# Reading a nanobody interface on CutA

The target was the divalent-cation tolerance protein CutA from Bauldia sp., and the binder was a 115-residue nanobody. All structures and changes in binding described here were computed, and none was measured. Residues are numbered sequentially along each chain, without an antibody numbering scheme.

Target sequence: MLEVHVNFGNAGEASKVAREAVEKRLAAAANVHAPVQSFYWWQQEVRAAEEVPVVFKTTEMKVHDLMDFIARNHSYDTPGIVVHRPMTVHAKYLTWVEAEMRRPGRR

Starting design: QVQLVESGGGLVQAGGSLRLSCAASGFVSSVIMEAWYRQAPGKEREWVAAIAPIWGGLKYADSVKGRFTISRDNAKNTVYLQMNSLKPEDTAVYYCYVGETTTYWGQGTQVTVSA

Backbone model:
Amino acid sequence: MLEVHVNFGNAGEASKVAREAVEKRLAAAANVHAPVQSFYWWQQEVRAAEEVPVVFKTTEMKVHDLMDFIARNHSYDTPGIVVHRPMTVHAKYLTWVEAEMRRPGRR
Amino acid sequence: QVQLVESGGGLVQAGGSLRLSCAASGFVSSVIMEAWYRQAPGKEREWVAAIAPIWGGLKYADSVKGRFTISRDNAKNTVYLQMNSLKPEDTAVYYCYVGETTTYWGQGTQVTVSA
Repeated sequence: MLEVHVNFGNAGEASKVAREAVEKRLAAAANVHAPVQSFYWWQQEVRAAEEVPVVFKTTEMKVHDLMDFIARNHSYDTPGIVVHRPMTVHAKYLTWVEAEMRRPGRR
Repeated sequence: QVQLVESGGGLVQAGGSLRLSCAASGFVSSVIMEAWYRQAPGKEREWVAAIAPIWGGLKYADSVKGRFTISRDNAKNTVYLQMNSLKPEDTAVYYCYVGETTTYWGQGTQVTVSA
């Protein structure tokens, strides 16, 4: 099991991409989080922005397809898509994720 | 506080062109993204074109790439969407979007493309 982490500029886009990824069986689940404050350099100053984090639960077989799906459907040209490998996963949860990811996706 | 006003929508034949405008008042220089979204009847609002200089600059949805152009006039504090080679599937309400510390949406402008 892998986690894919990415932020979106707004909750509407975050929710849409999260729902579609699950519908297509690119992820077994997706968590859309409360907005966070992001800091970044812009025009020689540190600026703040509101972003909406999403965490996807996926498999090694689907992770690249999921990353491609997120990138194509993200309004940023360079979205911060990062994959995390959990050290350990609860066995029943891992079984559930793998079973859900084998089911046919909605087109 | 930012207020967004869209204009330029209307009825056009397939193959035609329209230019949408989004005038912003109270605009601040800390904008992280300016974009156009659209919503067709019975569908979710979807991203169409964006300017996000920090995260790669310009980006277009695959369905409009090569036909639509987003641009900004800093002097007028206005964002444009030039829509060429319009198709009936481009029929939607088009929304202007500005993302900064807070997100802002315009009220929308209708674009209708007849066969």

The starting design used both its binding loops (CDRs) and its framework. Binder Ile32, Pro53 and Ile54 covered a target strand surface bearing Tyr40, Trp42 and Ala49. Binder Met33, Trp47, Trp55 and Lys59 lined the target loop from His74 to Thr78. Binder Tyr37 and Tyr97 held the region around target Asn10, while binder Glu44 formed a salt bridge with Arg19 on a target helix.

## Trial 1

Introducing Ser30 to Glu and Trp55 to Arg was predicted to lower affinity. Binder Ser30 had only grazed target Arg47, whereas Trp55 had packed on target Tyr76 and made backbone hydrogen bonds with Asp77 and Thr78. The variant could not be placed reliably, so the loss of aromatic packing is only a possible cause.

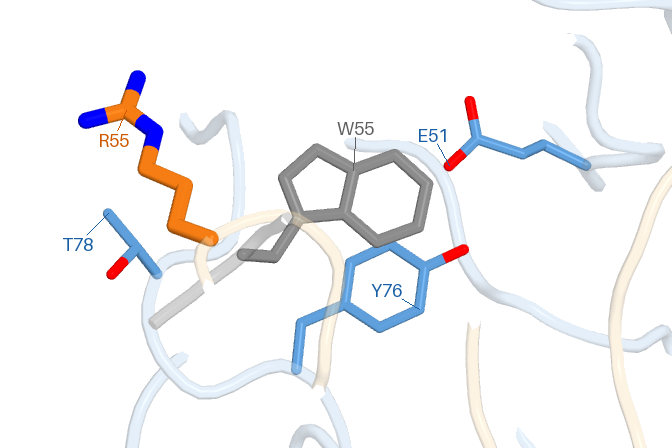
Trp55 to Arg near target Glu51, Tyr76 and Thr78, with the old side chain gray, the new one orange and target residues blue. The close-ups each come from a single predicted structure, whose polar contacts are dashed; the description keeps to bonds found in a majority of the models.

## Trial 2

The variant with Leu58 to Met and Thr101 to Lys was expected to bind far less strongly than the running best. Binder Leu58 had brushed target Asp77, and Thr101 the target strand from Ala48 to Glu50. No dependable binding arrangement emerged, and those light contacts do not explain the loss.

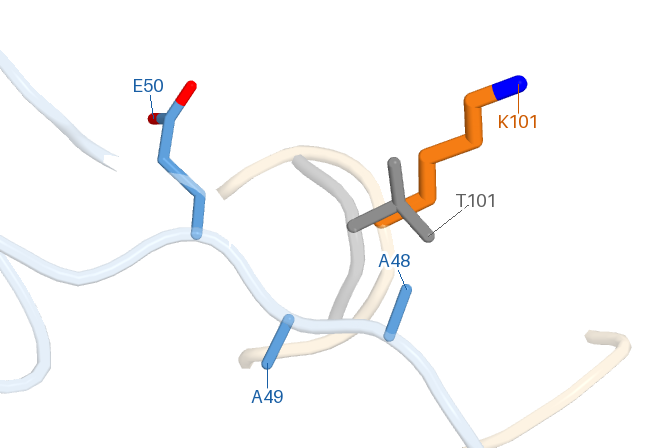
Thr101 to Lys, laid onto the earlier design's pose, beside target Ala48, Ala49 and Glu50.

## Trial 3

For Ser29 to Gly with Leu58 to Phe, the predicted result was a large loss. These binder positions had lain at the fringe, near target Arg47 and Asp77 respectively. Glycine can loosen a loop and phenylalanine needs more room, but the variant's position was too uncertain to confirm either effect.

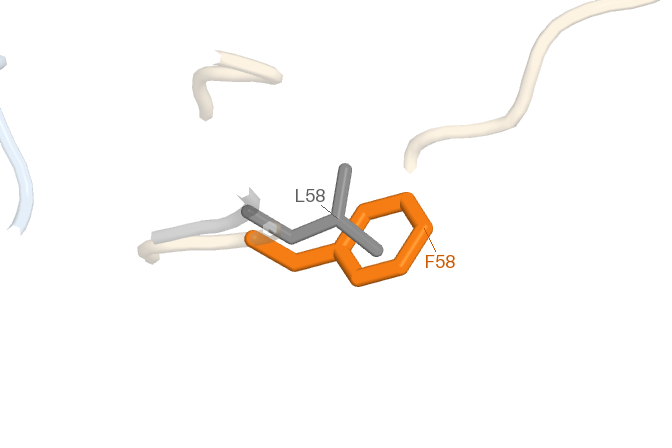
Leu58 to Phe, with no target residue close enough to be drawn.

## Trial 4

Introducing Ser30 to Ala and Met33 to Thr sharply lowered the predicted affinity. Binder Met33 had rested on target Ser75 and Tyr76, which a short, branched threonine might struggle to reach. Alanine also removed a hydroxyl near target Arg47. Again the complex was too uncertain to supply new contacts.

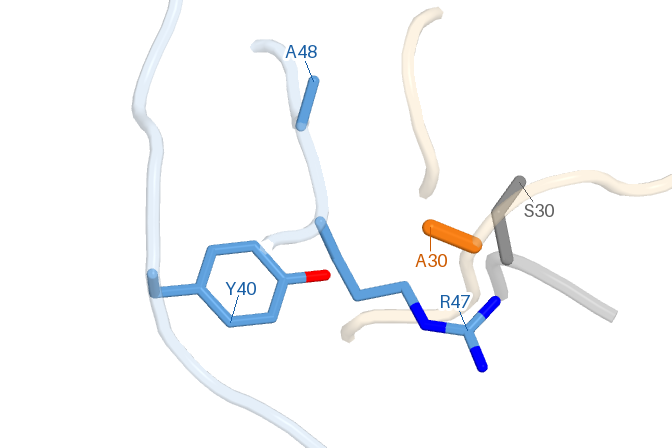
Ser30 to Ala near target Tyr40, Arg47 and Ala48.

## Trial 5

The variant with Gly99 to Gln and Glu100 to Asp was predicted to bind more strongly than the running best. In CDR3, glycine had made no lasting contact, but glutamine reached a hydrogen bond with the backbone of target Glu50. Asp100 gave up its predecessor's faint contact with target Ala49 and Glu50, and binder Trp55 gained packing on target Tyr40. The new hydrogen bond may have helped, although neither mutation was tested alone. Both were carried forward.

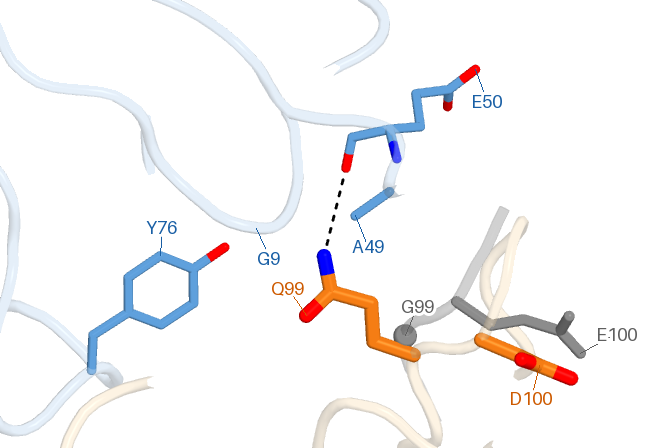
Gly99 to Gln and Glu100 to Asp near target Gly9, Ala49, Glu50 and Tyr76.

## Trial 6

For Thr101 to Glu with Thr102 to Lys, the computed result was a gain over the running best. Binder Thr101 had only skimmed the target strand. Glu101 hydrogen-bonded to target Gln37, packed on Ala48 and paired backbone to backbone with Glu50. Glutamate suits such a site, with methylenes for packing and a carboxylate to accept a bond from an amide.

Binder position 102 made no stable contact before or after, and binder Glu46 gained packing on target Lys16. Both mutations were kept.

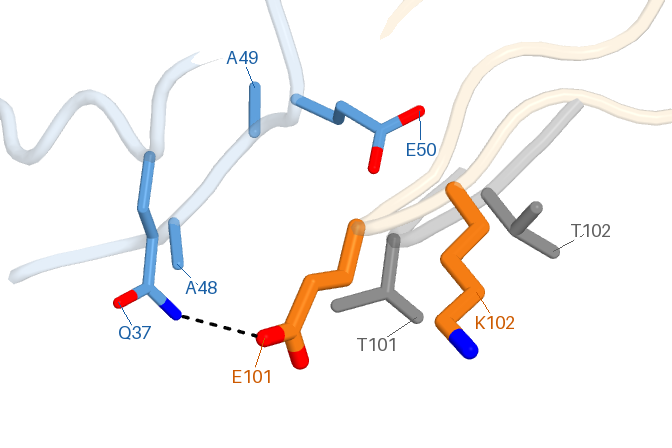
Thr101 to Glu and Thr102 to Lys near target Gln37, Ala48, Ala49 and Glu50.

## Trial 7

Introducing Leu58 to Ser and Glu101 to Gly was predicted to lower affinity greatly. Glycine retained none of binder Glu101's firm contacts, and Ser58 no longer reached target Asp77. Binder Trp55 lost its packing on target Tyr40 and its backbone bonds to Asp77 and Thr78, packing on Asp77 instead. Both CDR2 and CDR3 thus appeared to loosen.

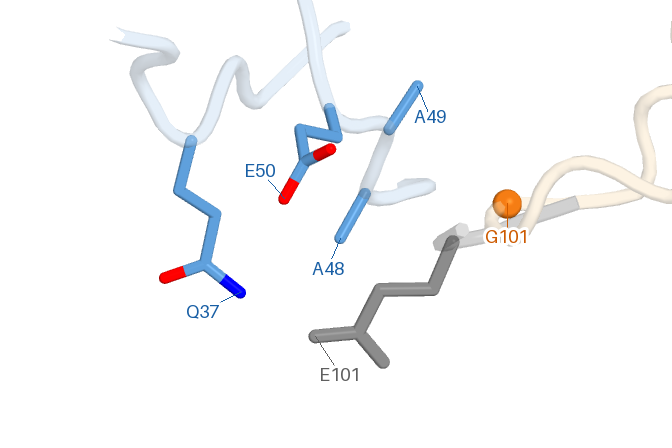
Glu101 to Gly beside target Gln37, Ala48, Ala49 and Glu50.

## Trial 8

The variant with Ser29 to Arg and Ile32 to Leu was predicted to bind far more strongly than the running best. Binder Ser29 had lacked a stable partner, whereas Arg29 formed a salt bridge with target Glu45 and packed on target Arg47. Arginines can stack despite their like charges, especially with a carboxylate nearby.

Binder Ile32 had packed on target Tyr40 and Ala49; leucine, branching farther from the backbone, covered Trp42, Arg47 and Ala49. Binder Ser30 also gained a hydrogen bond to target Gln43. CDR1 seemed better seated overall, and the pair was carried forward.

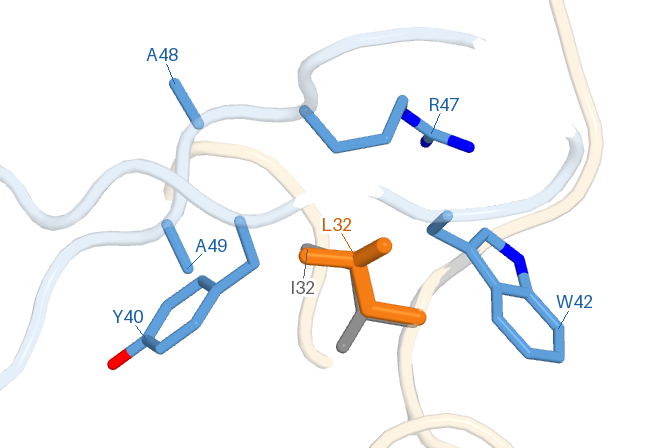
Ile32 to Leu among target Tyr40, Trp42, Arg47, Ala48 and Ala49.

## Trial 9

For Val31 to Pro with Met33 to Arg, the predicted result was a loss. Proline, like valine, only brushed target Arg47. Binder Arg33 kept the packing on target Tyr76 and replaced packing on Ser75 with a hydrogen bond.

CDR3 gained bonds to the backbone of target Ala48 and Glu50, but binder Ser30 lost its bond to target Gln43, and Trp55 its backbone bond to Asp77. New hydrogen bonds evidently did not guarantee a better design.

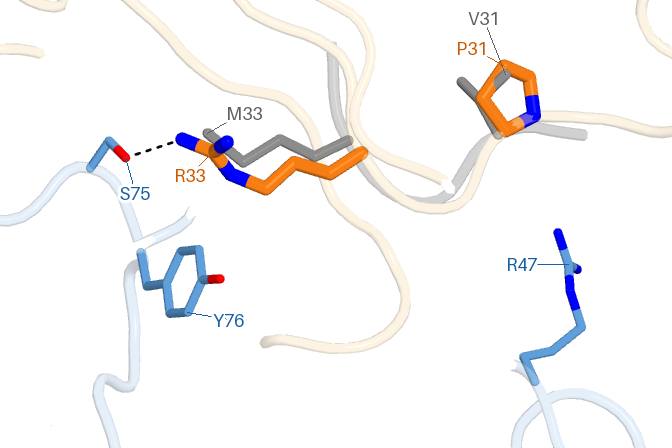
Met33 to Arg and Val31 to Pro near target Arg47, Ser75 and Tyr76.

## Trial 10

Introducing Ser30 to Ile and Met33 to Arg lowered the predicted affinity. Binder Ile30 kept a backbone bond to target Arg47 but had no hydroxyl for Gln43. Arg33 again bonded to target Ser75 and packed on Tyr76, while binder Trp55 lost its backbone pairing with target Asp77 and gained a bond to Thr78. Arginine may have disturbed the fit along this loop, though its effect was not isolated.

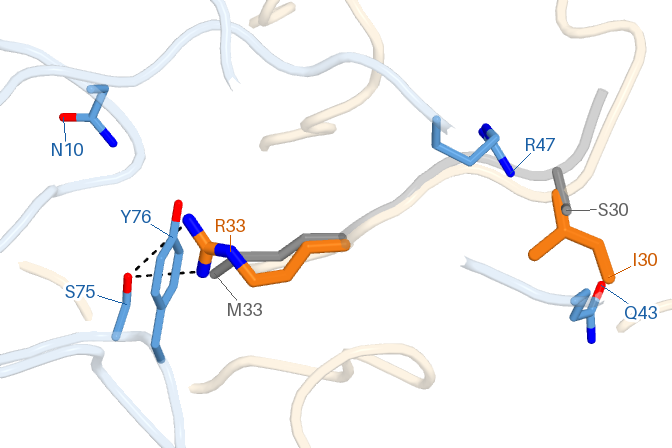
Ser30 to Ile and Met33 to Arg near target Gln43, Arg47, Ser75 and Tyr76.

## Trial 11

The variant with Arg29 to Glu and Glu101 to Leu was expected to bind far less strongly than the running best. Reversing the charge at binder position 29 removed the salt bridge to target Glu45. Leu101 still packed on target Ala48 but lost the bonds to Gln37 and Glu50, and binder Leu32 slipped off target Arg47 and Ala49. New hydrogen bonds from binder Ser30, Trp55 and Gln99 apparently could not compensate.

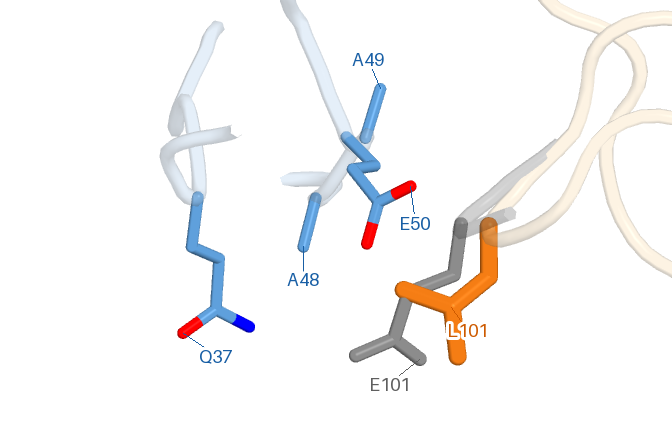
Glu101 to Leu beside target Gln37, Ala48, Ala49 and Glu50.

## Trial 12

For Met33 to Arg with Ile54 to Gly, the predicted result was near parity with the running best, which stayed in place. Binder Arg33 packed only on target Tyr76, and glycine gave up Ile54's packing on target Tyr40 and Trp42. Binder Trp55 moved from target Tyr76 onto Trp42, perhaps filling the vacated space. The bonds from binder Ser30 to target Gln43 and from Trp55 to Asp77 also disappeared, so neither seemed indispensable.

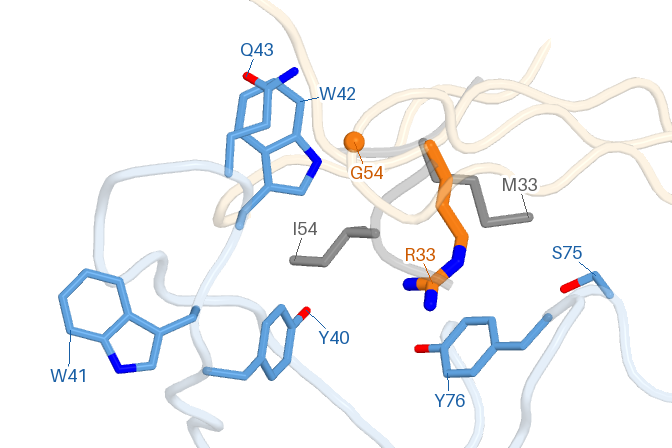
Met33 to Arg and Ile54 to Gly near target Tyr40, Trp42, Gln43, Ser75 and Tyr76.

## Trial 13

Introducing Ile54 to Leu and Glu101 to Gln was predicted to lower affinity greatly. Binder Leu54 packed on target Tyr40 and Trp42, as isoleucine had. Gln101 kept the backbone pairing with target Glu50 but lost the bond to Gln37 and the packing on Ala48, suggesting that a neutral amide was a poor substitute for the carboxylate. Binder Arg29 also stopped packing on target Arg47, and Met33 on Ser75.

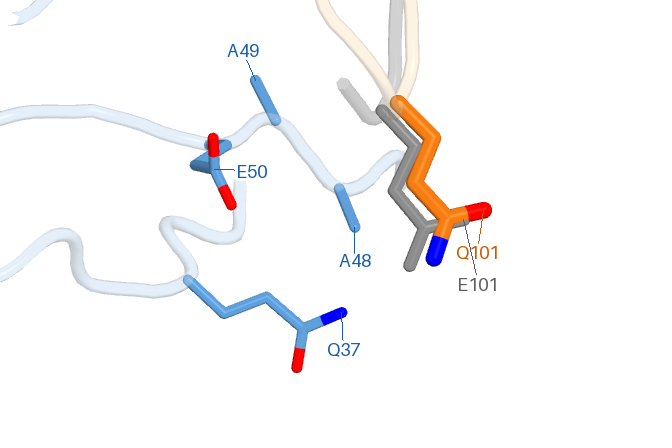
Glu101 to Gln beside target Gln37, Ala48, Ala49 and Glu50.

## Trial 14

The variant with Ile54 to Leu and Leu58 to Arg was predicted to bind far less strongly than the running best. Local contacts changed little: binder Leu54 covered target Tyr40 and Trp42, and Arg58 merely brushed target Asp77, without a salt bridge. Farther away, binder Arg29 lost its packing on target Arg47, and Glu101 its bond to Gln37. Both Leu54 variants shared these losses, so leucine may have shifted the whole binder.

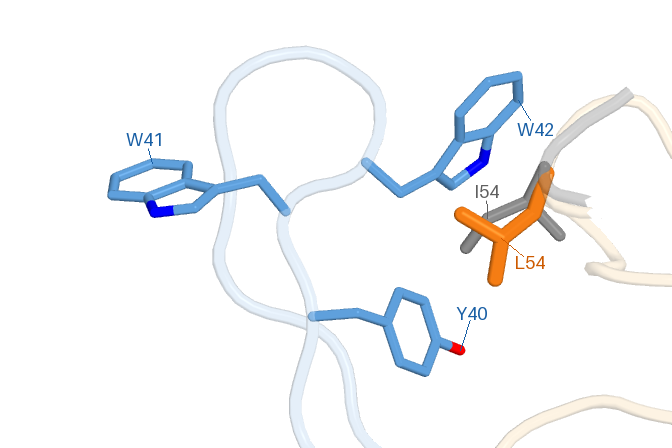
Ile54 to Leu beside target Tyr40, Trp41 and Trp42.

## Trial 15

For Leu32 to Tyr with Trp55 to Tyr, the computed result was a large loss. Binder Tyr32 left target Trp42 and Arg47, packed on Tyr40, Ala49 and Tyr76, and hydrogen-bonded to Glu51. Tyr55 packed on target Tyr76 and Thr78 but lacked tryptophan's Tyr40 contact and backbone bonds.

Although binder Gln99 gained contacts, Arg29 and Ser30 lost their hold on target Arg47, and Ser30 on Gln43. The larger ring at position 32 may have pushed CDR1 away.

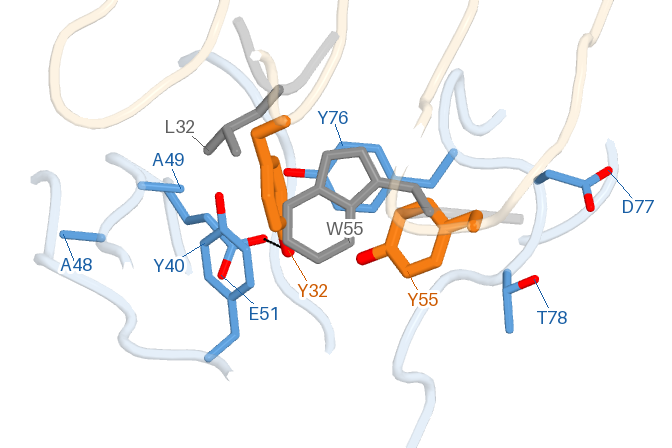
Leu32 to Tyr and Trp55 to Tyr near target Tyr40, Ala49, Glu51, Tyr76, Asp77 and Thr78.

## Trial 16

Introducing Ser30 to Asp and Leu58 to Ile left the predicted affinity about the same, and the running best was retained. Binder Asp30 lost the bond to target Gln43 but kept the backbone bond to Arg47. Ile58 grazed target Asp77 just as leucine had. Changes of similar size appeared tolerable at these positions.

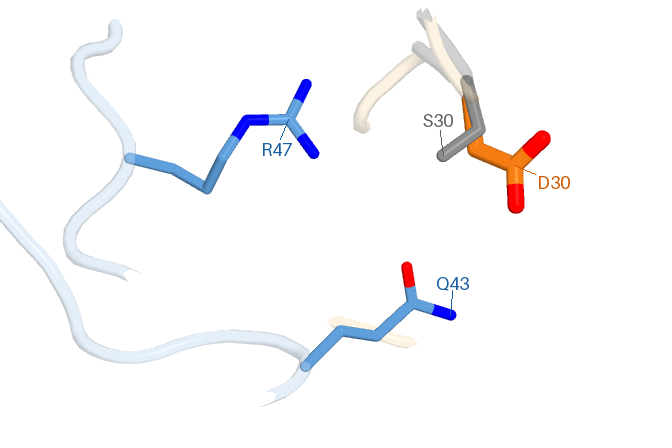
Ser30 to Asp near target Gln43 and Arg47.

## Trial 17

The variant with Met33 to Asn and Gly56 to Trp was expected to bind far less strongly than the running best. The shorter Asn33 left target Ser75 and scarcely reached Tyr76. Binder Gly56 had lain near target Asp77 and Thr78, but tryptophan found no lasting partner and may have strained the loop. Binder Val31 gained packing on target Trp42 and Arg47, while Arg29 lost its salt bridge and packing, and Ser30 its bond to target Gln43.

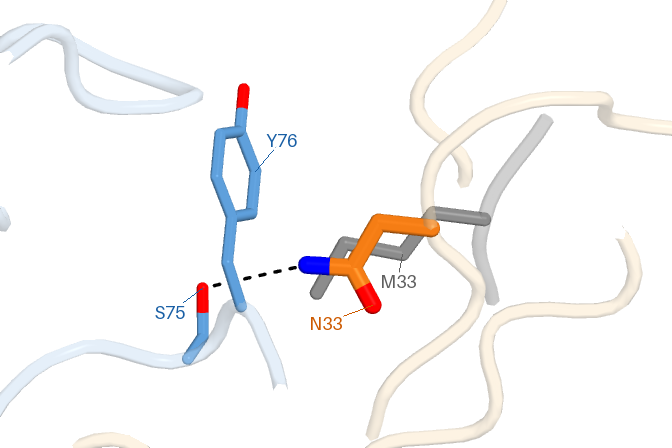
Met33 to Asn beside target Ser75 and Tyr76.

## Trial 18

For Ala50 to Leu with Pro53 to Trp, the predicted result was a large loss. Binder Leu50 packed on target Ser75, which alanine had only brushed, and Trp53 kept proline's contact with target Trp42. Binder Glu46 gained a salt bridge with target Lys16, but Leu32 came off target Arg47 and Ala49, and Ser30 off Gln43. The added bulk in CDR2 plausibly displaced CDR1.

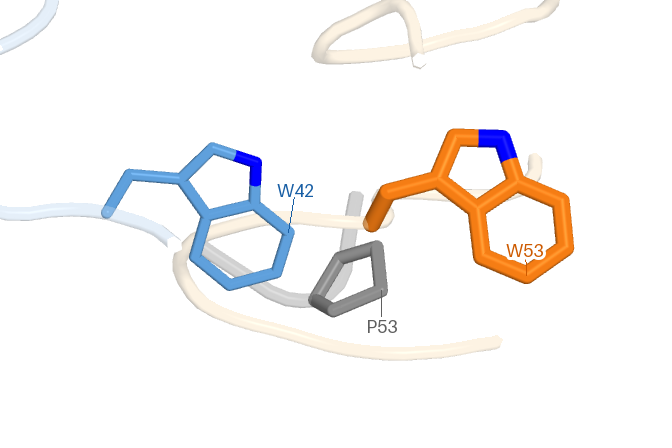
Pro53 to Trp beside target Trp42.

## The final design

The best design overall came from trial 8 and was predicted to bind far more strongly than the start. It carried Ser29 to Arg, Ile32 to Leu, Gly99 to Gln, Glu100 to Asp, Thr101 to Glu and Thr102 to Lys. In its confidently modelled interface, binder Gln99 hydrogen-bonded to target Tyr76, and Asp100 formed a salt bridge with target Arg47.

Final sequence: QVQLVESGGGLVQAGGSLRLSCAASGFVRSVLMEAWYRQAPGKEREWVAAIAPIWGGLKYADSVKGRFTISRDNAKNTVYLQMNSLKPEDTAVYYCYVQDEKTYWGQGTQVTVSA

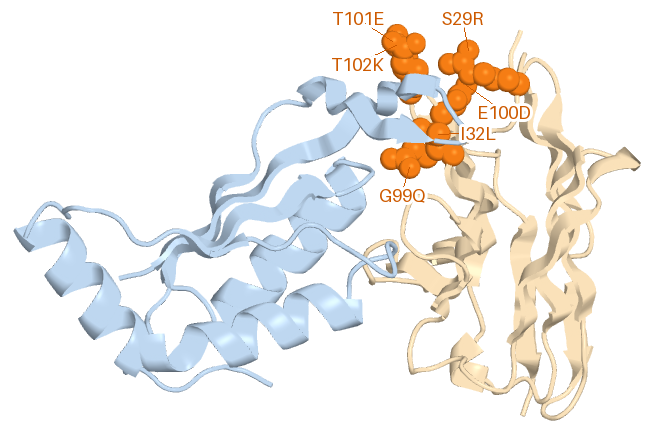
The whole final complex, with the target pale blue, the binder pale orange and side chains that differ from the start as orange spheres.

## What this target wants from a binder

Because mutations came in pairs, these preferences are inferences. Along the target strands, the predictions favor arginine at binder position 29 for target Glu45 and Arg47, leucine at 32 for Trp42, Arg47 and Ala49, and glutamate at 101 for Gln37, Ala48 and Glu50. Polar Gln99 and acidic Asp100 complete that side of the binder.

Against the target's aromatic surface and its His74 to Thr78 loop, they favor a long, flexible methionine at binder position 33, together with Pro53, Ile54 and Trp55. Binder Tyr37, Glu44, Trp47, Lys59 and Tyr97 supplied contacts in both the starting and final designs but were never varied.

The predictions argue against short polar side chains at binder position 33, leucine at 54, replacement of Glu101, and extra bulk at 32, 50, 53 or 56. At 58, they favor staying with leucine or isoleucine. Above all, they favor keeping CDR1 and CDR3 seated on the target strands, since contacts gained elsewhere did not make up for loosening them.